# Editing a nanobody against a putative plasmid stabilization system protein

The target is a putative plasmid stabilization system protein from Treponema primitia.

Target sequence: MRKIIWAKHGENAFDNILKYIIENSGSINASKVYDEIIGKIELLKSERVTTRKSQELLEIGINDVFEINVKPWKIYYKILNNNKLISIQYILDTRRNIEEVLLNLVIENKI

Starting nanobody, numbered sequentially along the chain: QVQLVESGGGLVQTGDSLRLSCAASGRTDSILAMGWFRQAPGKERELVAAILQYSSVKYYADFAKGRFTISRDNAKNMLYLRMSSLKPEDTAVYYCAAATKWSTIIGGEDDGYWGQGTQVTVSS

The two are predicted to dock like this:
């Protein structure tokens, strides 16, 4: 069974999403988003579960980052420690320019 | 199965501070959210504050903002509520709650895990 950890920028992104929803839509809606995102991430505790790699990151030479879709969010993670550890790298709103956001994260060594 | 045991309640004066503790035991690895609730005589149980496993975001009810602080010690499996500037209207039984979903805590749903409660009484 894999362990879940959060990279700093992944944790910050998730916190910012929840804070925004709380301020604009309230705590009930934020709790639903939290439960949906965490529910999908919890499936990664199974060593048999993987998802596809990020095509956008592959195109710029990053081949070790996987993605989960929880509309409208994409969640990016790495598999580490010989398939025993999941590191949540970032969460983004797919209504933004995904390629631009990911490129900036790579340039800044955040993913 | 998760057991929750509250402690730290008592009789205090208006303006005092008090720290409540909640010891969690059992299968705590599935807990993704925790919170404190309170229930005064003749009133409905109400959420005071909530804390999450995977986010630093905390929830506080309006009456708690600026006066109460929720915190967690994962190494000790402890949840805390530090209450300051206490008022007589804070008099209630305070309950620790834990759940596999944050929506269970925010909604006050009965399908989470609950402690037996600790009495806090604030005199004039």
């Amino acid at each position: 069974m894999r362990k879940i950890i959060w990279a700093k920028h992944g944790e910050n992104a998730f916190d910012n999403i929840l804070k925004y929803i709380i301020e604009n839509s309230g705590s009930i809606n934020a709790s639903k988003v939290y439960d949906e995102i965490i529910g999908k991430i919890e499936l990664l505790k199974s060593e048999r579960v993987t998802t596809r790699k990020s095509q956008e990151l592959l195109e710029i030479g990053i081949n070790d980052v996987f993605e989960i879709n929880v509309k409208p969010w994409k969640i990016y993670y790495k598999i580490l420690n010989n398939n025993k550890l999941i590191s949540i790298q970032y969460i983004l709103d797919t209504r933004r320019n995904i390629e631009e956001v990911l490129l900036n994260l790579v340039i800044e060594n955040k993913i | 199965q998760v057991q929750l045991v509250e402690s730290g309640g008592g009789l205090v004066q208006t303006g005092d501070s008090l720290r409540l503790s909640c010891a969690a035991s059992g299968r705590t690895d599935s807990i993704l959210a925790m919170g404190w609730f309170r229930q005064a005589p003749g009133k409905e149980r109400e959420l005071v504050a909530a804390i999450l496993q995977y986010s630093s975001v905390k929830y506080y009810a309006d009456f708690a903002k600026g006066r109460f602080t929720i915190s967690r010690d994962n190494a000790k499996n402890m949840l805390y509520l530090r209450m300051s500037s206490l008022k007589p209207e804070d008099t209630a039984v305070y309950y620790c709650a834990a759940a596999t979903k944050w929506s269970t805590i925010i909604g006050g749903e009965d399908d989470g895990y609950w402690g037996q409660g600790t009495q806090v009484t604030v005199s004039s």

All structures and outcomes here come from computational prediction of the binding interface, not from measurement.

## L32W/K101R

What happens when the binder takes larger side chains in both CDR1 and CDR3?

L32W/K101R is predicted to bind more tightly and becomes the running best. Leu32 touched the target's Glu42, whereas Trp32 spreads across Tyr34, Asp35, Ile38, Gly39 and Glu42, keeping the backbone hydrogen bond to Tyr34. The binder's Tyr54 also comes to rest against Tyr34. Arg101 sits beside the target's Asp35, as the lysine did. Broader coverage of the helix may help, but the two edits cannot be credited separately.

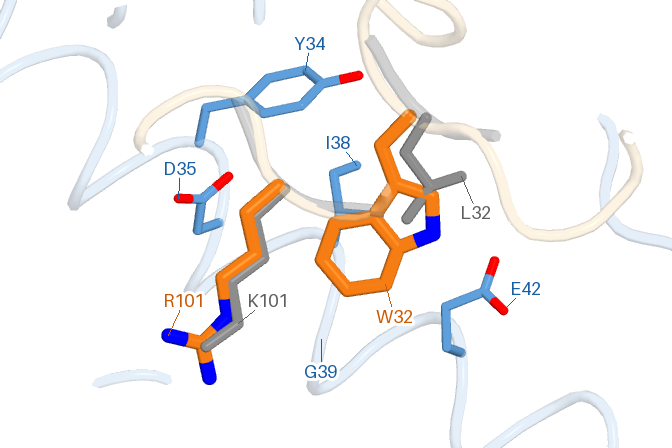
L32W/K101R beside the target's Tyr34, Asp35, Ile38, Gly39 and Glu42, with old side chains gray, new ones orange and target residues blue. Only one of the repeated predictions is pictured each time, with dashes for its possible hydrogen bonds; the text counts only contacts that most of the models share.

## L52Y

How does an aromatic ring fare at position 52 in CDR2?

L52Y ranks far lower than the running best. Tyr52 still touches the target's Tyr34, but in CDR3 the binder's Trp102 loses the target's Ala30 and Ile106 loses Ser31. The ring may be too bulky here, disturbing the neighboring loop.

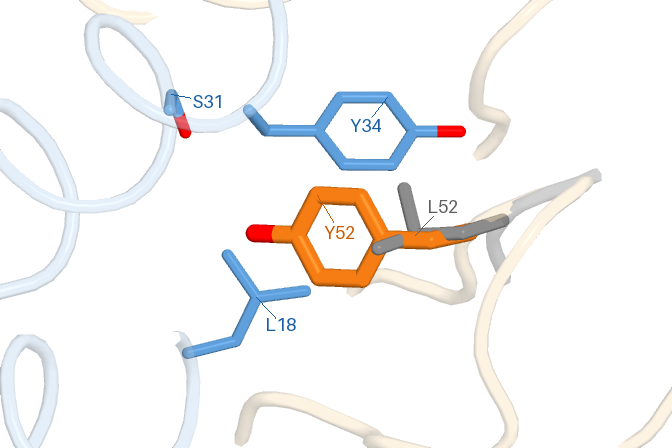
L52Y near the target's Leu18, Ser31 and Tyr34.

## Y54W/Y59R/W102I/S103N

What comes of editing CDR2 and CDR3 together?

Y54W/Y59R/W102I/S103N comes out far behind in the prediction, which cannot place the binder reliably. Previously, Tyr54 lay against the target's Trp6, Tyr34 and Ile38, Tyr59 against Ser27, and Trp102 against Ala30, Ser31 and Tyr34, while Ser103 hydrogen-bonded to Asp35. Much of the interface changes at once, so no single edit can be blamed.

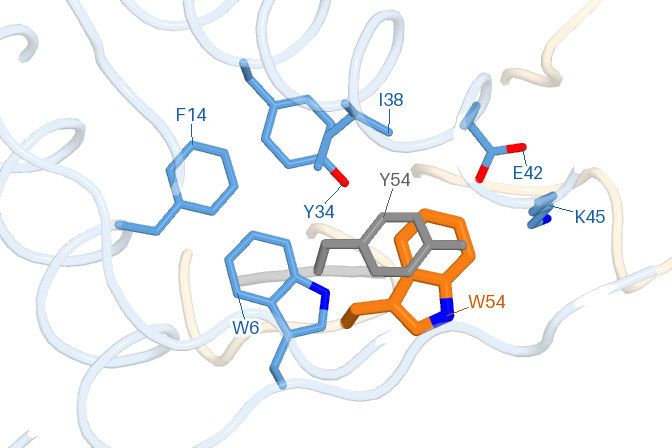
Y54W, laid onto the earlier design's pose, with the target's Trp6, Phe14, Tyr34, Ile38, Glu42 and Lys45.

## S56R/R101H

What if CDR2 gains an arginine while CDR3 gives one up?

S56R/R101H is predicted to be tolerated, ranking about level with the running best, which stays in place. Ser56 hydrogen-bonded to the target's Asp15 through both side chain and backbone. Arg56 keeps the backbone bond, forms salt bridges with Glu11 and Asp15, and hydrogen-bonds to Asn12. His101 remains against Asp35, and the binder's Ser55 gains contact with the target's Phe14. The edits could each be neutral or could offset one another.

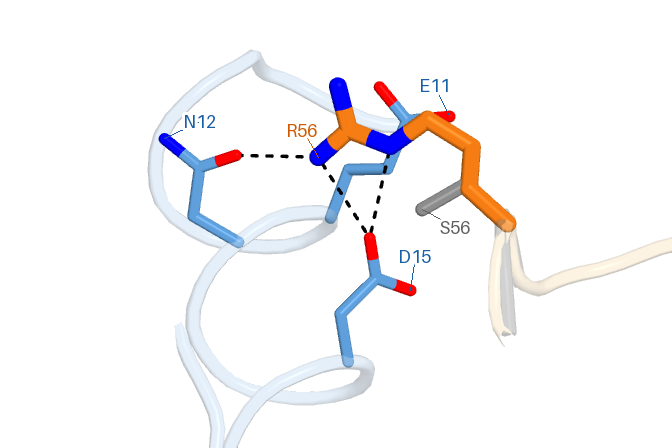
S56R with the target's Glu11, Asn12 and Asp15.

## I106M

What does a flexible, unbranched side chain do at position 106 in CDR3?

I106M is predicted to strengthen binding and is carried forward. Ile106 touched the target's Ser27, Ile28 and Ser31, while Met106 touches only Ile28, and the binder's Val57 loses the target's Asp15. Methionine may settle more comfortably against a nonpolar partner, but the contacts do not explain the gain.

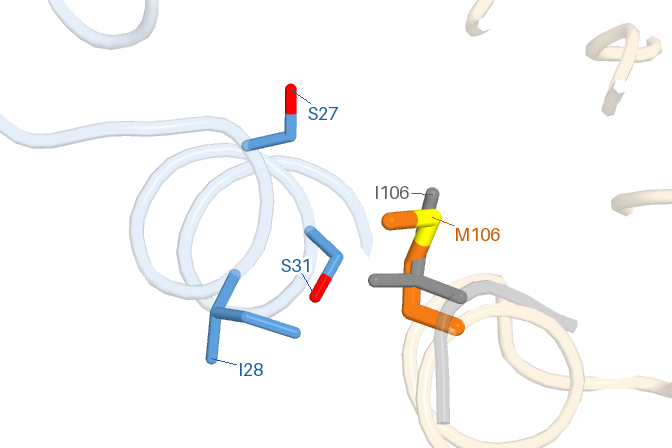
I106M with the target's Ser27, Ile28 and Ser31.

## R101N

What is the effect of a short amide at binder position 101?

R101N is predicted to bind more weakly. Asn101 touches the target's Asp35 just as Arg101 does, so the contacts offer no explanation. Losing positive charge near an aspartate could matter, although the largely neutral histidine was tolerated here alongside S56R.

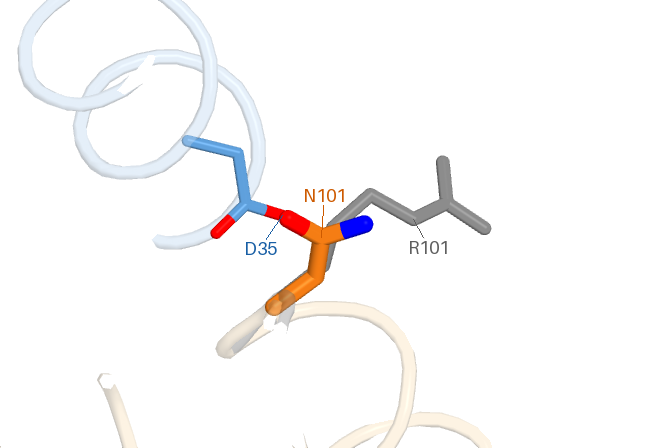
R101N beside the target's Asp35.

## S55F

How does phenylalanine compare with serine at position 55 in CDR2?

S55F ranks lower. The ring reaches the target's Trp6, Glu11, Phe14, Asp15 and Tyr34, but serine's hydrogen bond to Asp15 is gone, as is the backbone bond from the binder's Tyr54 to Tyr34. CDR1 contacts shift too: Trp32 leaves the target's Asp35 and Gly39 for Trp6 and a hydrogen bond to Glu42, and Asp29 bonds to the target's Lys45. The wider contact apparently does not repay the lost bonds and rearrangement.

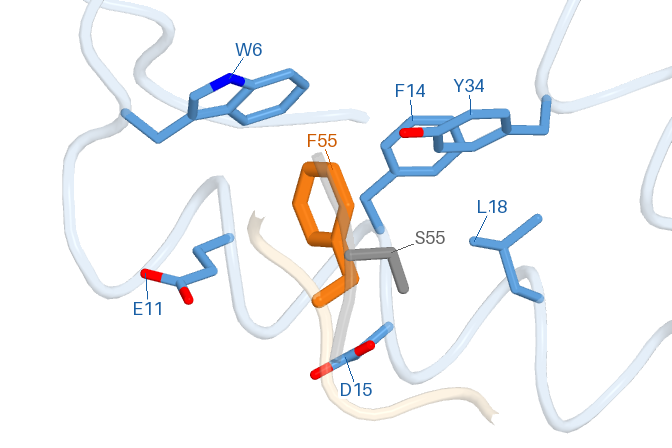
S55F among the target's Trp6, Glu11, Phe14, Asp15, Leu18 and Tyr34.

## S56A/S103G

What follows from trimming the binder's serines at 56 and 103?

S56A/S103G is predicted to be highly damaging. Ala56 and Gly103 keep their backbone hydrogen bonds to the target's Asp15 and Asp35, respectively, but neither has a hydroxyl to offer those carboxylates. The binder's Trp32 also loses Asp35. The side-chain bonds probably matter, though this step cannot say which matters more.

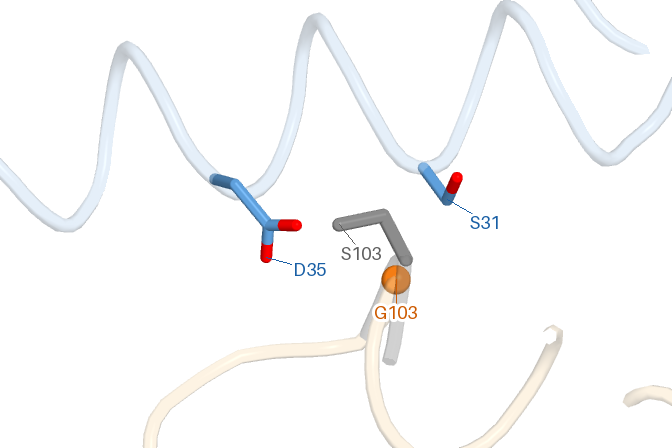
S103G with the target's Ser31 and Asp35.

## Y54L/S56L

How do leucines fare at positions 54 and 56 in CDR2?

With Y54L/S56L, predicted binding is much weaker. Leu54 touches the target's Trp6 and Phe14, giving up the tyrosine's contacts with Tyr34 and Ile38. Leu56 retains only the backbone bond to Asp15. The binder's Asp29 and Ser30 gain polar links to the target's Lys45, but Trp32 loses Asp35 and Gly39, and Val57 loses Lys19. The missing ring, the missing hydroxyl at 56, or both could be responsible.

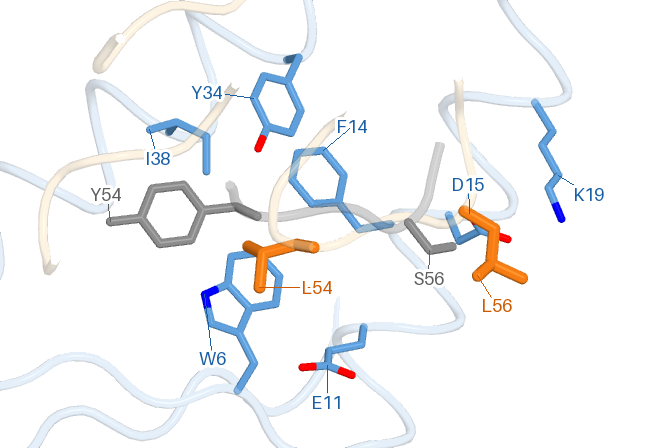
Y54L/S56L with the target's Trp6, Glu11, Phe14, Asp15, Lys19, Tyr34 and Ile38.

## S56A/S103N

What if alanine at 56 is paired with asparagine at 103?

S56A/S103N also falls far behind in the prediction. Ala56 again has only its backbone bond to the target's Asp15. Asn103 keeps the backbone bond to Asp35, but its side chain bonds to the target's Ser31 instead. Both aspartates lose a serine partner, and the new bond does not appear to compensate.

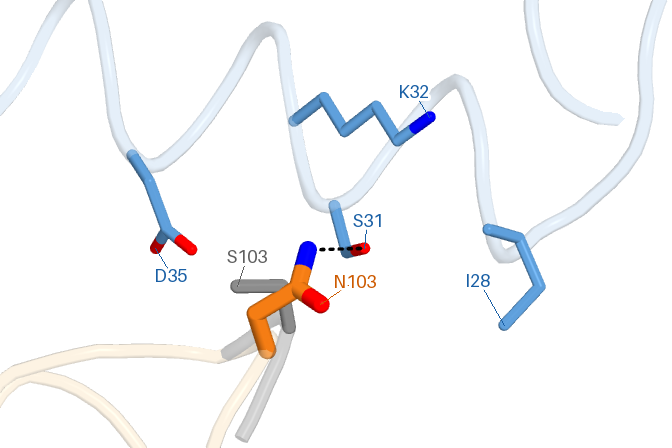
S103N with the target's Ile28, Ser31, Lys32 and Asp35.

## L52E/V57I

What happens with an acid at 52 and a larger branched residue at 57?

L52E/V57I is predicted to weaken binding greatly. Ile57 adds the target's Asp15 and Leu18 to valine's contact with Lys19. Glu52 stays against the target's Tyr34, but the binder's Trp32 loses its hold on Tyr34, including the backbone bond, and on Asp35. A charge in this nonpolar spot is a plausible cause, though the edits are not separated.

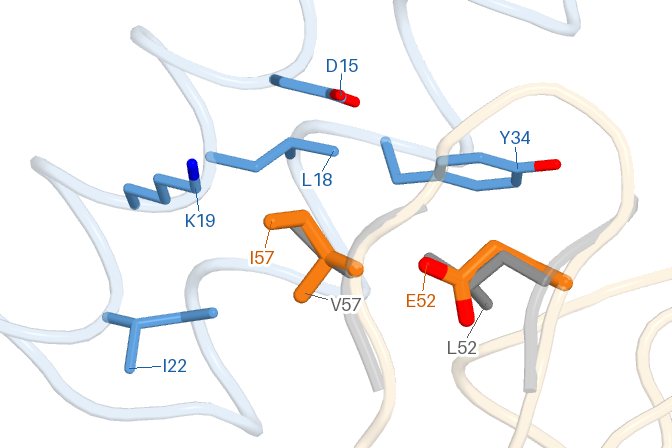
L52E/V57I with the target's Asp15, Leu18, Lys19, Ile22 and Tyr34.

## Y54S/M106K

How does the binder respond to polar residues at 54 and 106?

Y54S/M106K ranks far lower, and no dependable bound arrangement emerges. In the running best, Tyr54 meets the target's Tyr34 and Ile38, and Met106 meets Ile28. Serine is too small to cover the first patch and lysine brings charge to the second, so either could contribute.

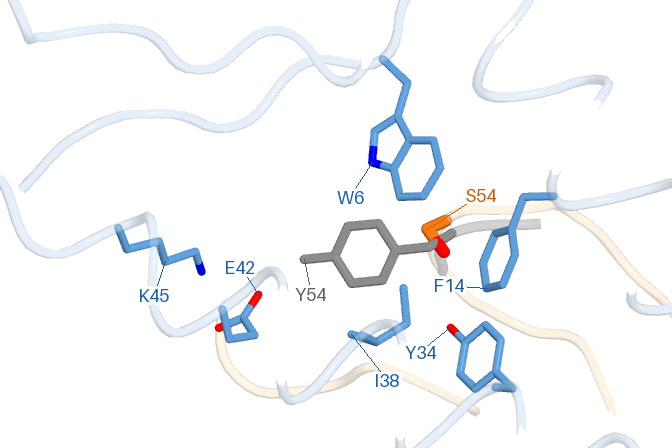
Y54S, laid onto the earlier design's pose, with the target's Trp6, Phe14, Tyr34, Ile38, Glu42 and Lys45.

## L52R

What about a positive charge at binder position 52?

L52R is predicted to be severely damaging, leaving the binder's position on the target uncertain. Leu52 rests against the target's Tyr34, with Leu18 nearby. Taken with the tyrosine and glutamate variants, this suggests a site that accepts neither bulk nor charge.

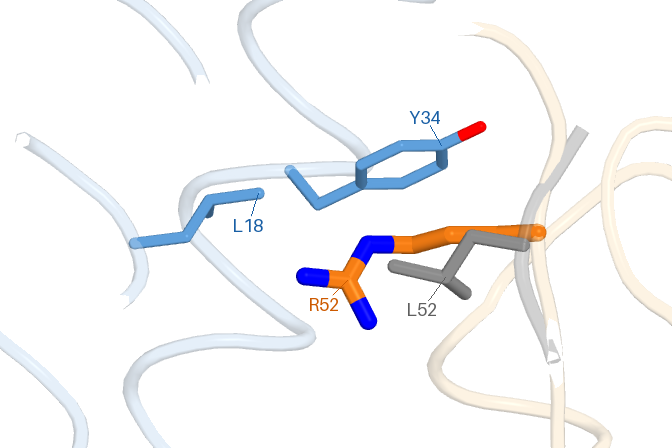
L52R near the target's Leu18 and Tyr34.

## L52V/S55L

What results from valine at 52 with leucine at 55?

L52V/S55L comes out behind in the prediction. Val52 keeps contact with the target's Tyr34. Leu55 touches Phe14, Asp15, Leu18 and Tyr34 but cannot make serine's hydrogen bond to Asp15. The binder's Ser56 gains a bond to the target's Lys19, Tyr54 loses its backbone bond to Tyr34, and CDR1 shifts much as it did with S55F. That resemblance points toward position 55, without clearing valine.

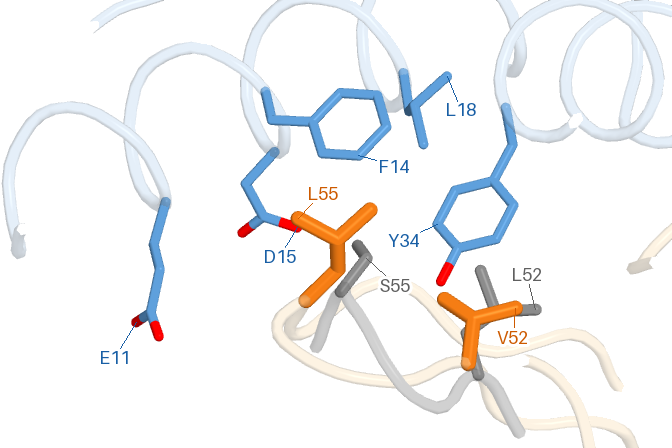
L52V/S55L with the target's Glu11, Phe14, Asp15, Leu18 and Tyr34.

## W32N/L52I/Q53K/G107L

What comes of editing all three binding loops at once?

W32N/L52I/Q53K/G107L is predicted to bind more tightly and becomes the running best. Asn32 gives up tryptophan's broad coverage but stays on the target's Tyr34 and hydrogen-bonds to Glu42. Ile52 preserves the nonpolar contact with Tyr34, and Lys53 keeps glutamine's backbone bond to it. Leu107 reaches the target's Ile28, where glycine had no steady contact, while Met106 leaves that residue.

Elsewhere, the binder's Val57 and Trp102 gain the target's Leu18, Ser103 gains Ser31, and Tyr54 loses Tyr34. The new polar bond and nonpolar contacts may both help, but no edit is isolated.

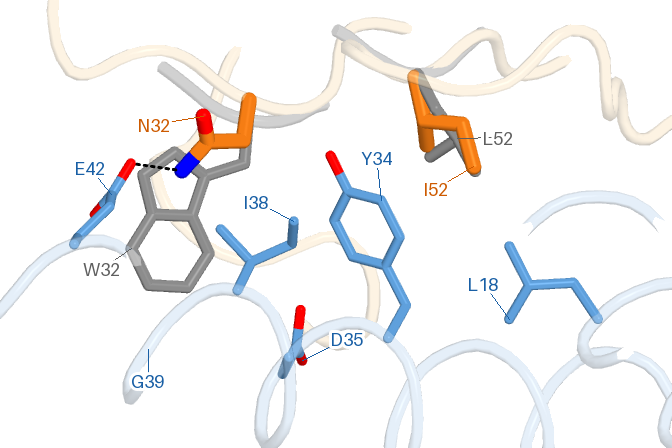
W32N/L52I with the target's Leu18, Tyr34, Asp35, Ile38, Gly39 and Glu42.

## S56R

What does arginine at binder position 56 do on its own?

S56R leaves predicted binding essentially unchanged and is not carried forward. Arg56 again replaces serine's side-chain bond with salt bridges to the target's Glu11 and Asp15 and a hydrogen bond to Asn12, keeping the backbone bond to Asp15. The cost of desolvating and immobilizing a long charged side chain may cancel these gains.

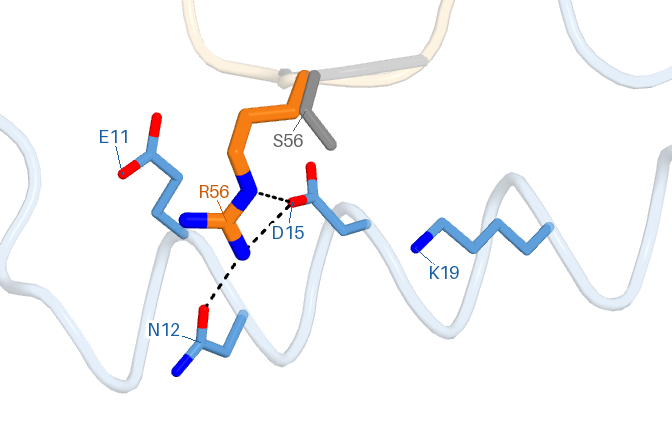
S56R with the target's Glu11, Asn12, Asp15 and Lys19.

## L32N/L52I/Q53K/K101R/I106M/G107L

Which design ranks highest overall?

The design combining L32N/L52I/Q53K/K101R/I106M/G107L is predicted to bind far more tightly than the start, with a confidently modelled interface.

Final sequence: QVQLVESGGGLVQTGDSLRLSCAASGRTDSINAMGWFRQAPGKERELVAAIIKYSSVKYYADFAKGRFTISRDNAKNMLYLRMSSLKPEDTAVYYCAAATRWSTIMLGEDDGYWGQGTQVTVSS

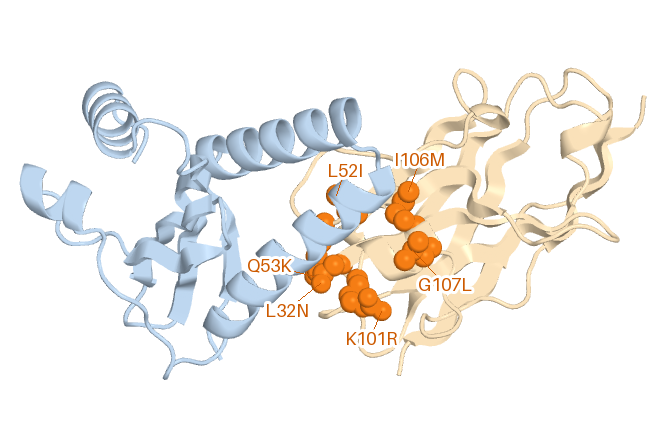
The whole final complex, with the target pale blue, the binder pale orange and side chains that differ from the start as orange spheres.

What does this target want from a binder?

The predictions favor a compact aliphatic residue, leucine or isoleucine, at binder position 52 against the target's Tyr34, with backbone bonds to that tyrosine from 32 and 53. They favor hydrogen-bond donors facing the target's aspartates: serines at 55 and 56 for Asp15, with arginine tolerated at 56, and serine at 103 for Asp35. Position 32 accommodates either tryptophan's breadth or asparagine's bond to Glu42, and arginine is preferred to asparagine at 101.

The best design also keeps Tyr54 against the target's Trp6, Phe14 and Ile38, and Trp102 against Leu18, Ala30, Ser31 and Tyr34, though neither was edited alone. Nonpolar Met106 and Leu107 cover the patch around the target's Ser27, Ile28 and Ser31.

The predictions disfavor bulk or charge at 52, large hydrophobic residues at 55, and removing the side-chain bonds at 56 and 103 together. Extra contacts alone do not reliably improve predicted binding, particularly when they cost a hydrogen bond to one of the target's aspartates.